Scientist: What surface does this antibody Fv cover on its target, the EIIB domain of the lactose-specific PTS EIICB component from Staphylococcus epidermidis?

The target sequence is QTNVLVLCAGGGTSGLLANALNKAAEEYEVPVKAAAGGYGAHMDIMKDYQLIILAPQVASNFEDIKQDTDRLGIKLAKTEGAQYIKLTRDGEAALEFVKQQFNN

The starting binder is VH: QVQLVQSGAEVKKPGASVKVSCKAFGYTFTNQNMHWVRQAPGQGLEWVGWIAPHSGYANYAQKFQGRVTMTRDTSISTAYMELSRLRSDDTAVYYCARNEDYYIGLDIWGQGTMVTVSS VL: DIQMTQSPSSVSASVGDRVTIACRASESIYNFPNWYQQRPGKAPQLLIYATDYLQSGVPSRFSGSGSGTDFTLTINSLQPEDFATYYCQQEWNLPYTFGGGTKLEIK

The two are predicted to dock like this:
Amino acid sequence: QTNVLVLCAGGGTSGLLANALNKAAEEYEVPVKAAAGGYGAHMDIMKDYQLIILAPQVASNFEDIKQDTDRLGIKLAKTEGAQYIKLTRDGEAALEFVKQQFNN
Amino acid sequence: QVQLVQSGAEVKKPGASVKVSCKAFGYTFTNQNMHWVRQAPGQGLEWVGWIAPHSGYANYAQKFQGRVTMTRDTSISTAYMELSRLRSDDTAVYYCARNEDYYIGLDIWGQGTMVTVSS
Amino acid sequence: DIQMTQSPSSVSASVGDRVTIACRASESIYNFPNWYQQRPGKAPQLLIYATDYLQSGVPSRFSGSGSGTDFTLTINSLQPEDFATYYCQQEWNLPYTFGGGTKLEIK
Repeated sequence: QTNVLVLCAGGGTSGLLANALNKAAEEYEVPVKAAAGGYGAHMDIMKDYQLIILAPQVASNFEDIKQDTDRLGIKLAKTEGAQYIKLTRDGEAALEFVKQQFNN
Repeated sequence: QVQLVQSGAEVKKPGASVKVSCKAFGYTFTNQNMHWVRQAPGQGLEWVGWIAPHSGYANYAQKFQGRVTMTRDTSISTAYMELSRLRSDDTAVYYCARNEDYYIGLDIWGQGTMVTVSS
Repeated sequence: DIQMTQSPSSVSASVGDRVTIACRASESIYNFPNWYQQRPGKAPQLLIYATDYLQSGVPSRFSGSGSGTDFTLTINSLQPEDFATYYCQQEWNLPYTFGGGTKLEIK
């Protein structure tokens, strides 16, 4: 099972993406489980995840958090505004985005 | 039967501090962020800040920075907001509220705690 | 901070009317406004999240629309229980901010 953490500023919008991922994962029987969180509170829980997705409003923190994700062996992705909106509304696109992060 | 139950009304003098509690029922307390929102009499809503119960990490609106402290006790599923150096314009109903469905919107609100600051 | 401006500040309407309440953000909040209803003496209740998602248990006569900076809440066929104050709120970025409210009164 691939555990994904979505981070946004206050934790609200990331829940929408996490729910889209979880519903699509259930529908397509893909072993993905997503959770949501606010940026800043992530250090206590990030080690439990294989991928962290940054929402656009916190994407400027990419280089700072990358120091931690590289040390812990966690994949890190950031999103752009239009892309993020699509992912929150299209669970299949969201799953494809997640799969793409592991194709290296 | 998810609910948030807050401590009772408080009357304080300027310069004092107040600590409001918010006890969670019917869900896993550590899984959801807790927000604090206040409403002065006859006025609109003002966000104060949030706390992540699992870590204790908190983030405050800039106007409250230095005067507000948000904490929690996970063993009793309770969040706290303490506001210090009170002044008359801090008179308000203070609500705790959690995010809806993994941090989307504030779906469950406490009943509110009236804090009155008067000399 | 992102400012949320609501209009009108109050509206008088009759049972059965259609009412539209506007909310404008000072900068793009994409599709992340929420709408709350508050009855006198009660805590706010979530109606709509992320522009147009209806909260569980909310009647279908409530709907939301908009994008970017301009959003609306629409109430079709007002019922007696809909006379309350309505708030928009952005959750795109911190601090969360609310509109000033729209009081919906019986005519």

Colleague: It covers a loop and helix running from Ala9 to Asn19, a stretch from Ala36 to Ala41, Pro56 and Gln57, and a helical face from Gly81 to Arg89. Binder residues carry HC or LC for heavy or light chain, and all others are the target's. Numbering is sequential along each chain. Every structure and change in binding here is computed, with nothing measured experimentally.

Scientist: Assume HC Tyr103→Glu is introduced. Is binding predicted to drop?

Colleague: No, it's predicted to stay about level. The tyrosine, in CDR-H3, rests on Ala36 and hydrogen-bonds to its backbone. Glutamate finds no lasting partner, while HC Trp50 picks up contact with Gly10, so the tyrosine seems dispensable. The starting sequence remains the working design, against which each variant is judged until one improves on it.

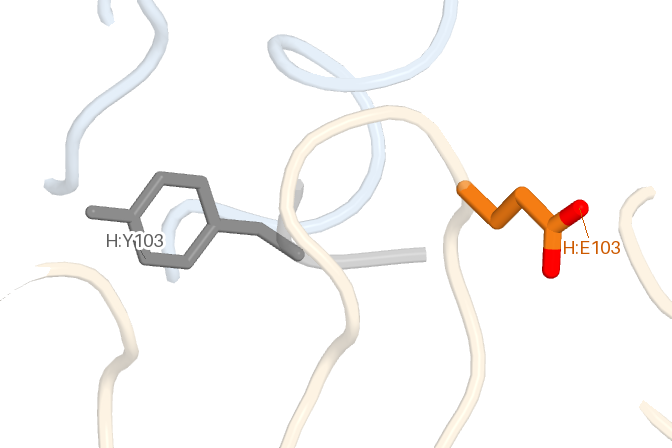
HC Tyr103→Glu is shown with the old binder overlaid on the new pose, old side chain gray and new orange, with no target residue (blue in close-ups) near enough to draw. Dashes in these pictures mark polar contacts in a single prediction; only those that persist from model to model count as bonds in the text.

Scientist: Estimate whether HC Asn33→Tyr/HC Asp101→Glu improves, impairs or maintains binding.

Colleague: It likely improves predicted binding, and both mutations enter the working design. In CDR-H1, the asparagine hydrogen-bonds to the Gly10 backbone. Tyrosine instead lies against Gly10, Gly37 and Gly38 and bonds to the Gly38 backbone. Glycines leave the main chain exposed, which plausibly suits a flat ring. In CDR-H3, the aspartate grazes Gly15, and the longer glutamate also brushes Ala35 and Ala36. Neither mutation can take sole credit.

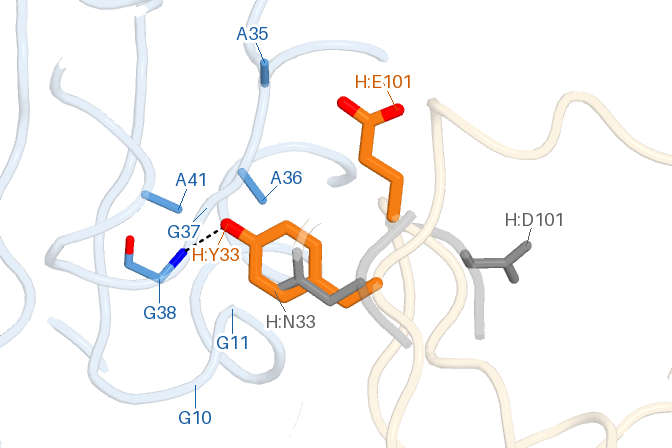
HC Asn33→Tyr/HC Asp101→Glu appears with Gly10, Gly11, Ala35 to Gly38, and Ala41.

Scientist: What would you expect LC Phe32→Ile/LC Ala50→Trp to do to binding strength, if anything?

Colleague: I'd expect it to weaken greatly. The CDR-L1 phenylalanine nestles among Thr13, Leu16, Tyr84 and Ile85, and the CDR-L2 alanine's backbone hydrogen-bonds to Arg89. The variant can't be placed reliably, so its contacts are unknown. Isoleucine may underfill the ring's space, or tryptophan may crowd the helix. Neither is kept.

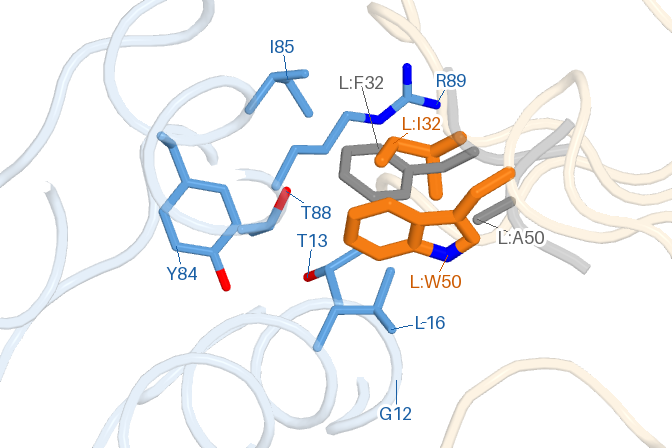
LC Phe32→Ile/LC Ala50→Trp is drawn with target residues including Thr13, Leu16, Tyr84, Ile85 and Arg89.

Scientist: Suppose the variant is LC Asn31→Arg/LC Asn93→Tyr. Does predicted binding fall?

Colleague: Yes, it's predicted to fall sharply, so the working design stands. LC Asn31 leans on Ile85, and LC Asn93, in CDR-L3, only skims Ala9 and Gln57. No trustworthy arrangement emerges for the new pair. Arginine might be repelled by nearby Arg89, or tyrosine might be too bulky.

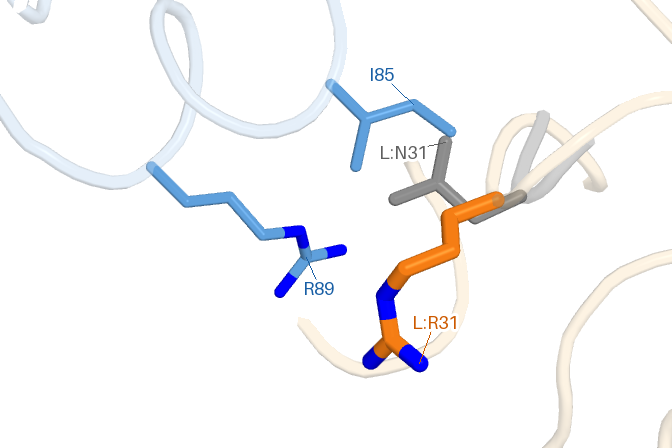
LC Asn31→Arg is shown beside Ile85 and Arg89.

Scientist: Does HC Asn99→Asp/LC Asp52→Asn improve, impair or maintain binding, by your estimate?

Colleague: It likely impairs modelled binding severely, and is dropped. HC Asn99, in CDR-H3, sits at the fringe of Gly10 to Gly12, while LC Asp52, in CDR-L2, forms a salt bridge with Arg89. The new complex is too uncertain to read. Neutral asparagine would forfeit that charge pairing, and aspartate might be costly to bury against the glycine loop. Either could be responsible.

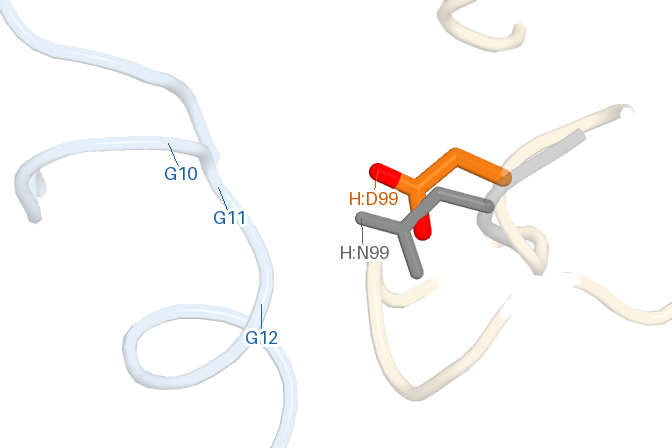
HC Asn99→Asp appears with Gly10, Gly11 and Gly12.

Scientist: Tell me what you'd expect HC Ser55→Lys to do to binding.

Colleague: Probably weaken it, according to the prediction, so serine stays. This CDR-H2 serine lightly touches Ala41 and Asp44. Lysine settles against Asp44, an apparently attractive charge match, but HC Tyr33 loses Gly37 and HC Trp50 loses Gly38 and Ala41. The new contact may come at the expense of those rings' fit.

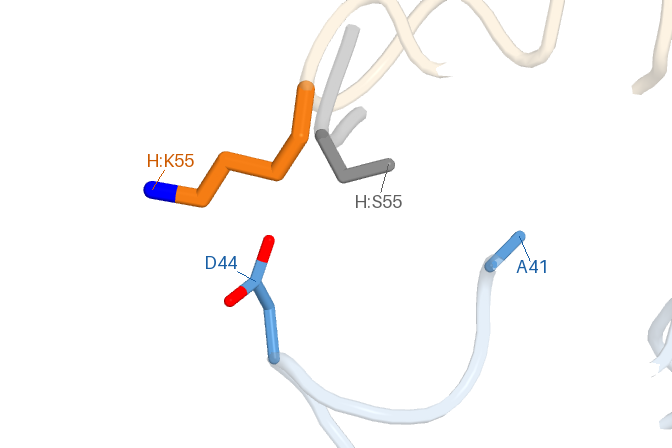
HC Ser55→Lys is drawn with Ala41 and Asp44.

Scientist: Assume HC Tyr57→Phe is made. Is binding predicted to decline?

Colleague: No, it's predicted to hold roughly steady. Either ring at this CDR-H2 position covers Gly40 and Ala41, suggesting that the hydroxyl adds little. The working design keeps tyrosine.

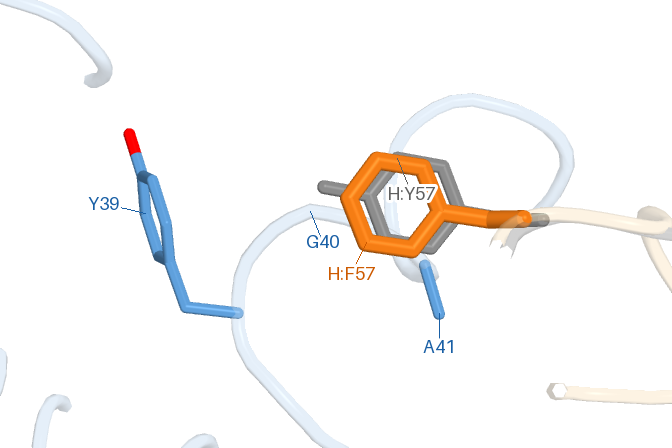
HC Tyr57→Phe is shown alongside Tyr39, Gly40 and Ala41.

Scientist: Estimate whether HC Glu101→Asp/HC Tyr102→Asp helps, harms or preserves binding.

Colleague: It likely harms predicted binding and isn't adopted. Shortening HC Glu101 removes its faint contacts with Gly15, Ala35 and Ala36. HC Tyr102 lies against Ala18 and Asn19 and hydrogen-bonds to the Ala34 backbone, whereas aspartate retains only Asn19. HC Trp50 also loses Gly38, and LC Phe32 loses Leu16. The shorter CDR-H3 side chains apparently can't reach the target's strand, though their effects aren't separated.

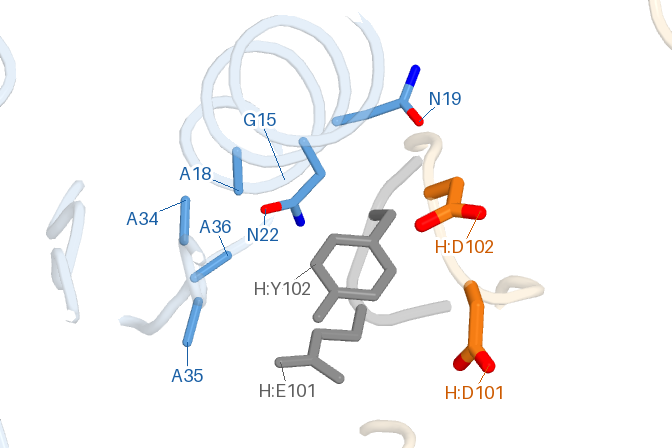
HC Glu101→Asp/HC Tyr102→Asp appears with target residues including Gly15, Ala18, Asn19 and Ala34 to Ala36.

Scientist: What effect, if any, would you expect from HC Tyr33→His/LC Asn31→Met?

Colleague: Probably stronger binding in the prediction, and both join the working design. Histidine preserves the hydrogen bond to the Gly38 backbone without tyrosine's broader packing. Methionine rests on Ile85 as asparagine does, and may better suit that nonpolar neighbour. Yet HC Ile104 and LC Phe32 both lose Leu16, so the contacts don't readily explain the gain or assign it to either mutation.

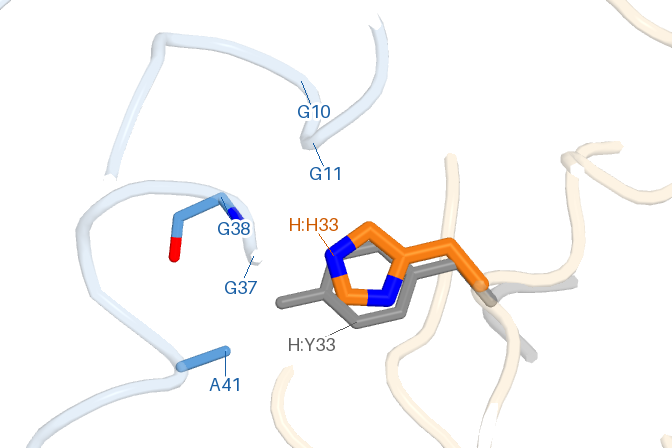
HC Tyr33→His is drawn with Gly10, Gly11, Gly37, Gly38 and Ala41.

Scientist: Suppose HC Ile104→Pro goes in. Is binding predicted to drop?

Colleague: No, it's predicted to rise substantially, and proline is carried forward. Isoleucine contacts Gly12 and Thr13, while proline sits against Gly12 and Leu16. Elsewhere in CDR-H3, HC Asn99 gains a hydrogen bond to the Gly12 backbone, and HC Glu101 now presses on Ala36 and bonds to its backbone. Proline restricts main-chain rotation, so it may hold the loop in a shape that positions these neighbours well.

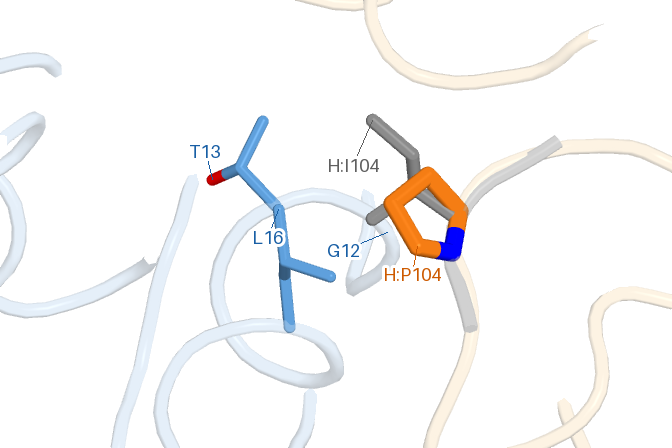
HC Ile104→Pro is shown with Gly12, Thr13 and Leu16.

Scientist: Would you estimate that HC His33→Asn/LC Met31→Tyr improves, impairs or maintains binding?

Colleague: It likely impairs computed binding, so neither stays. The restored asparagine bonds to the backbone of Gly10 instead of Gly38. Methionine by now only grazes Ile85 and Arg89, whereas tyrosine meets both, reaches Leu16 and hydrogen-bonds to Thr88. However, HC Asn99 loses its bond to Gly12, and HC Glu101 loses its hold on Ala36. Those losses may outweigh the extra light-chain contact.

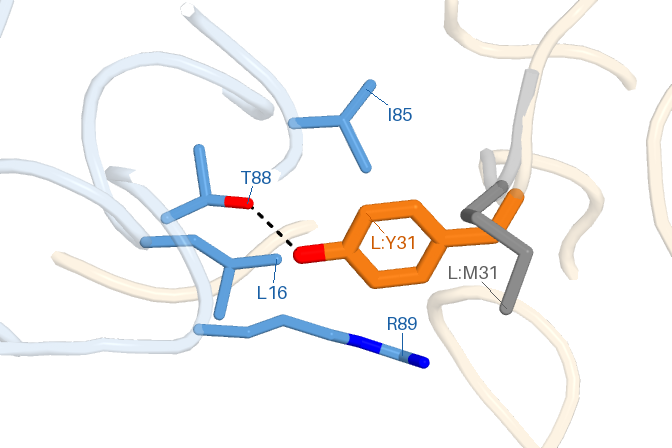
LC Met31→Tyr appears with Leu16, Ile85, Thr88 and Arg89.

Scientist: What would you expect LC Met31→Leu to do to binding strength?

Colleague: Probably little or nothing, as modelled. Leucine fits more closely against Ile85 and Arg89, but LC Phe32 loses Tyr84, and the two effects may cancel. Methionine remains.

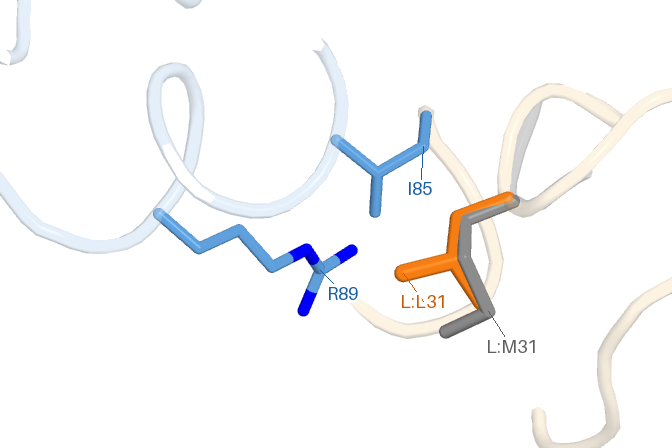
LC Met31→Leu is drawn beside Ile85 and Arg89.

Scientist: Assume LC Glu91→Met/LC Trp92→Ser is introduced. Does predicted binding drop?

Colleague: Yes, it's predicted to drop steeply, leaving the working design unchanged. In CDR-L3, the glutamate lies against Gly12. The tryptophan spreads over Pro56, Gln57 and Tyr84, with its backbone hydrogen-bonded to Gln57. The variant has no dependable placement. Serine could hardly replace that broad ring, although the methionine may also contribute.

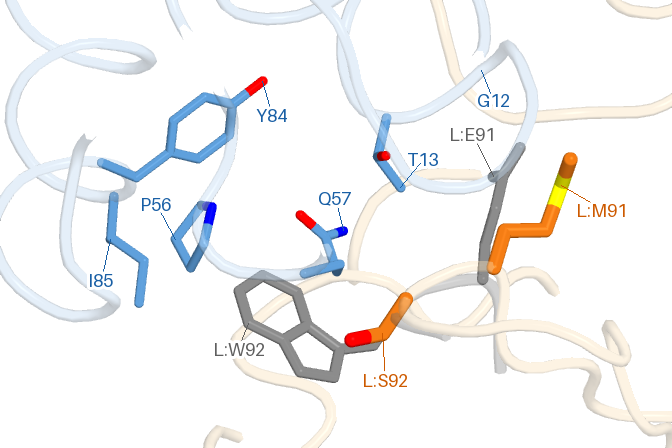
LC Glu91→Met/LC Trp92→Ser is shown with target residues including Gly12, Pro56, Gln57 and Tyr84.

Scientist: Estimate whether LC Leu94→Met raises, lowers or maintains binding.

Colleague: It likely lowers predicted binding, so leucine is retained. This CDR-L3 leucine sits snugly on Ala9, which methionine scarcely reaches. LC Tyr96 gains a hydrogen bond to the Gly10 backbone, but LC Phe32 loses Ile85. Branched leucine may fill this spot better than flexible methionine.

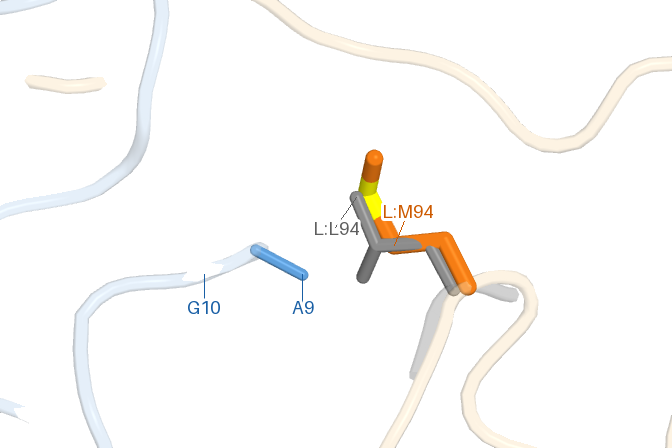
LC Leu94→Met appears with Ala9 and Gly10.

Scientist: Tell me what you'd expect LC Ala50→Gln to do to binding, if anything.

Colleague: Probably weaken it greatly, by the prediction, so alanine stays. Glutamine keeps the backbone bond to Arg89, adds hydrogen bonds to Thr88 and Arg89, and contacts Leu16. Across the interface, though, HC Asn99 loses its Gly12 bond, and HC Glu101 loses its bond and packing at Ala36. A larger side chain here may shift the binder and loosen CDR-H3, which would also fit the earlier variant with tryptophan at this position.

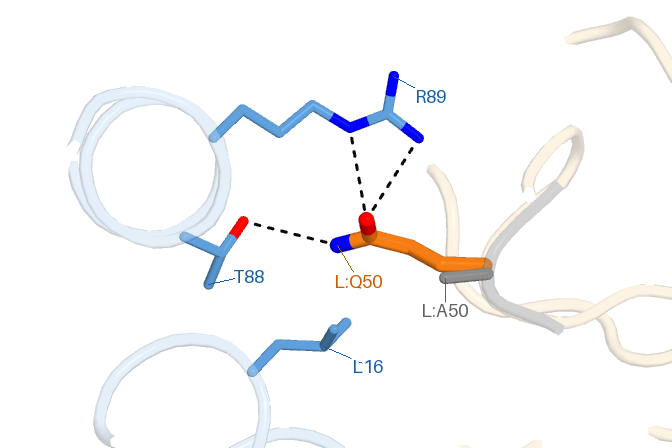
LC Ala50→Gln is drawn with Leu16, Thr88 and Arg89.

Scientist: Which design comes out best overall?

Colleague: The one carrying HC Asn33→His/HC Asp101→Glu/HC Ile104→Pro/LC Asn31→Met. It is predicted to bind far better than the start, and its interface is modelled with confidence.

Its sequence is VH: QVQLVQSGAEVKKPGASVKVSCKAFGYTFTNQHMHWVRQAPGQGLEWVGWIAPHSGYANYAQKFQGRVTMTRDTSISTAYMELSRLRSDDTAVYYCARNEEYYPGLDIWGQGTMVTVSS VL: DIQMTQSPSSVSASVGDRVTIACRASESIYMFPNWYQQRPGKAPQLLIYATDYLQSGVPSRFSGSGSGTDFTLTINSLQPEDFATYYCQQEWNLPYTFGGGTKLEIK

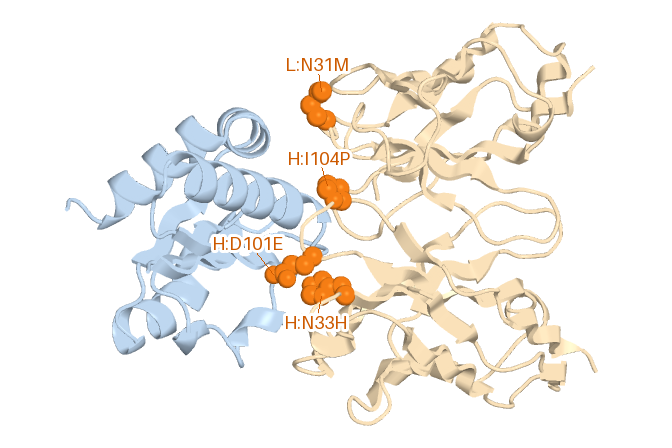
The whole final complex shows the target in pale blue, the binder in pale orange and the side chains that differ from the start as orange spheres.

Scientist: So what does this target want from a binder?

Colleague: The predictions favor polar side chains that reach its exposed backbone: HC His33 to Gly38, HC Asn99 to Gly12, HC Glu101 to Ala36 and HC Tyr102 to Ala34. HC Pro104, the only gain traced to a single mutation, appears to organize the CDR-H3 contacts. Nearby, HC Trp50 lies over Gly38 and Ala41, and either tyrosine or phenylalanine serves at HC position 57.

On the light chain, they favor a small LC Ala50 and a branched LC Leu94. They also favor keeping aromatic LC Phe32 and LC Trp92 around Tyr84, and acidic LC Asp52 opposite Arg89, though that evidence comes from paired mutations. They disfavor shortening HC Glu101 and HC Tyr102 together, and putting lysine at HC position 55 or glutamine at LC position 50, where a local contact is gained while the heavy chain loses part of its hold on the target's glycines and alanines.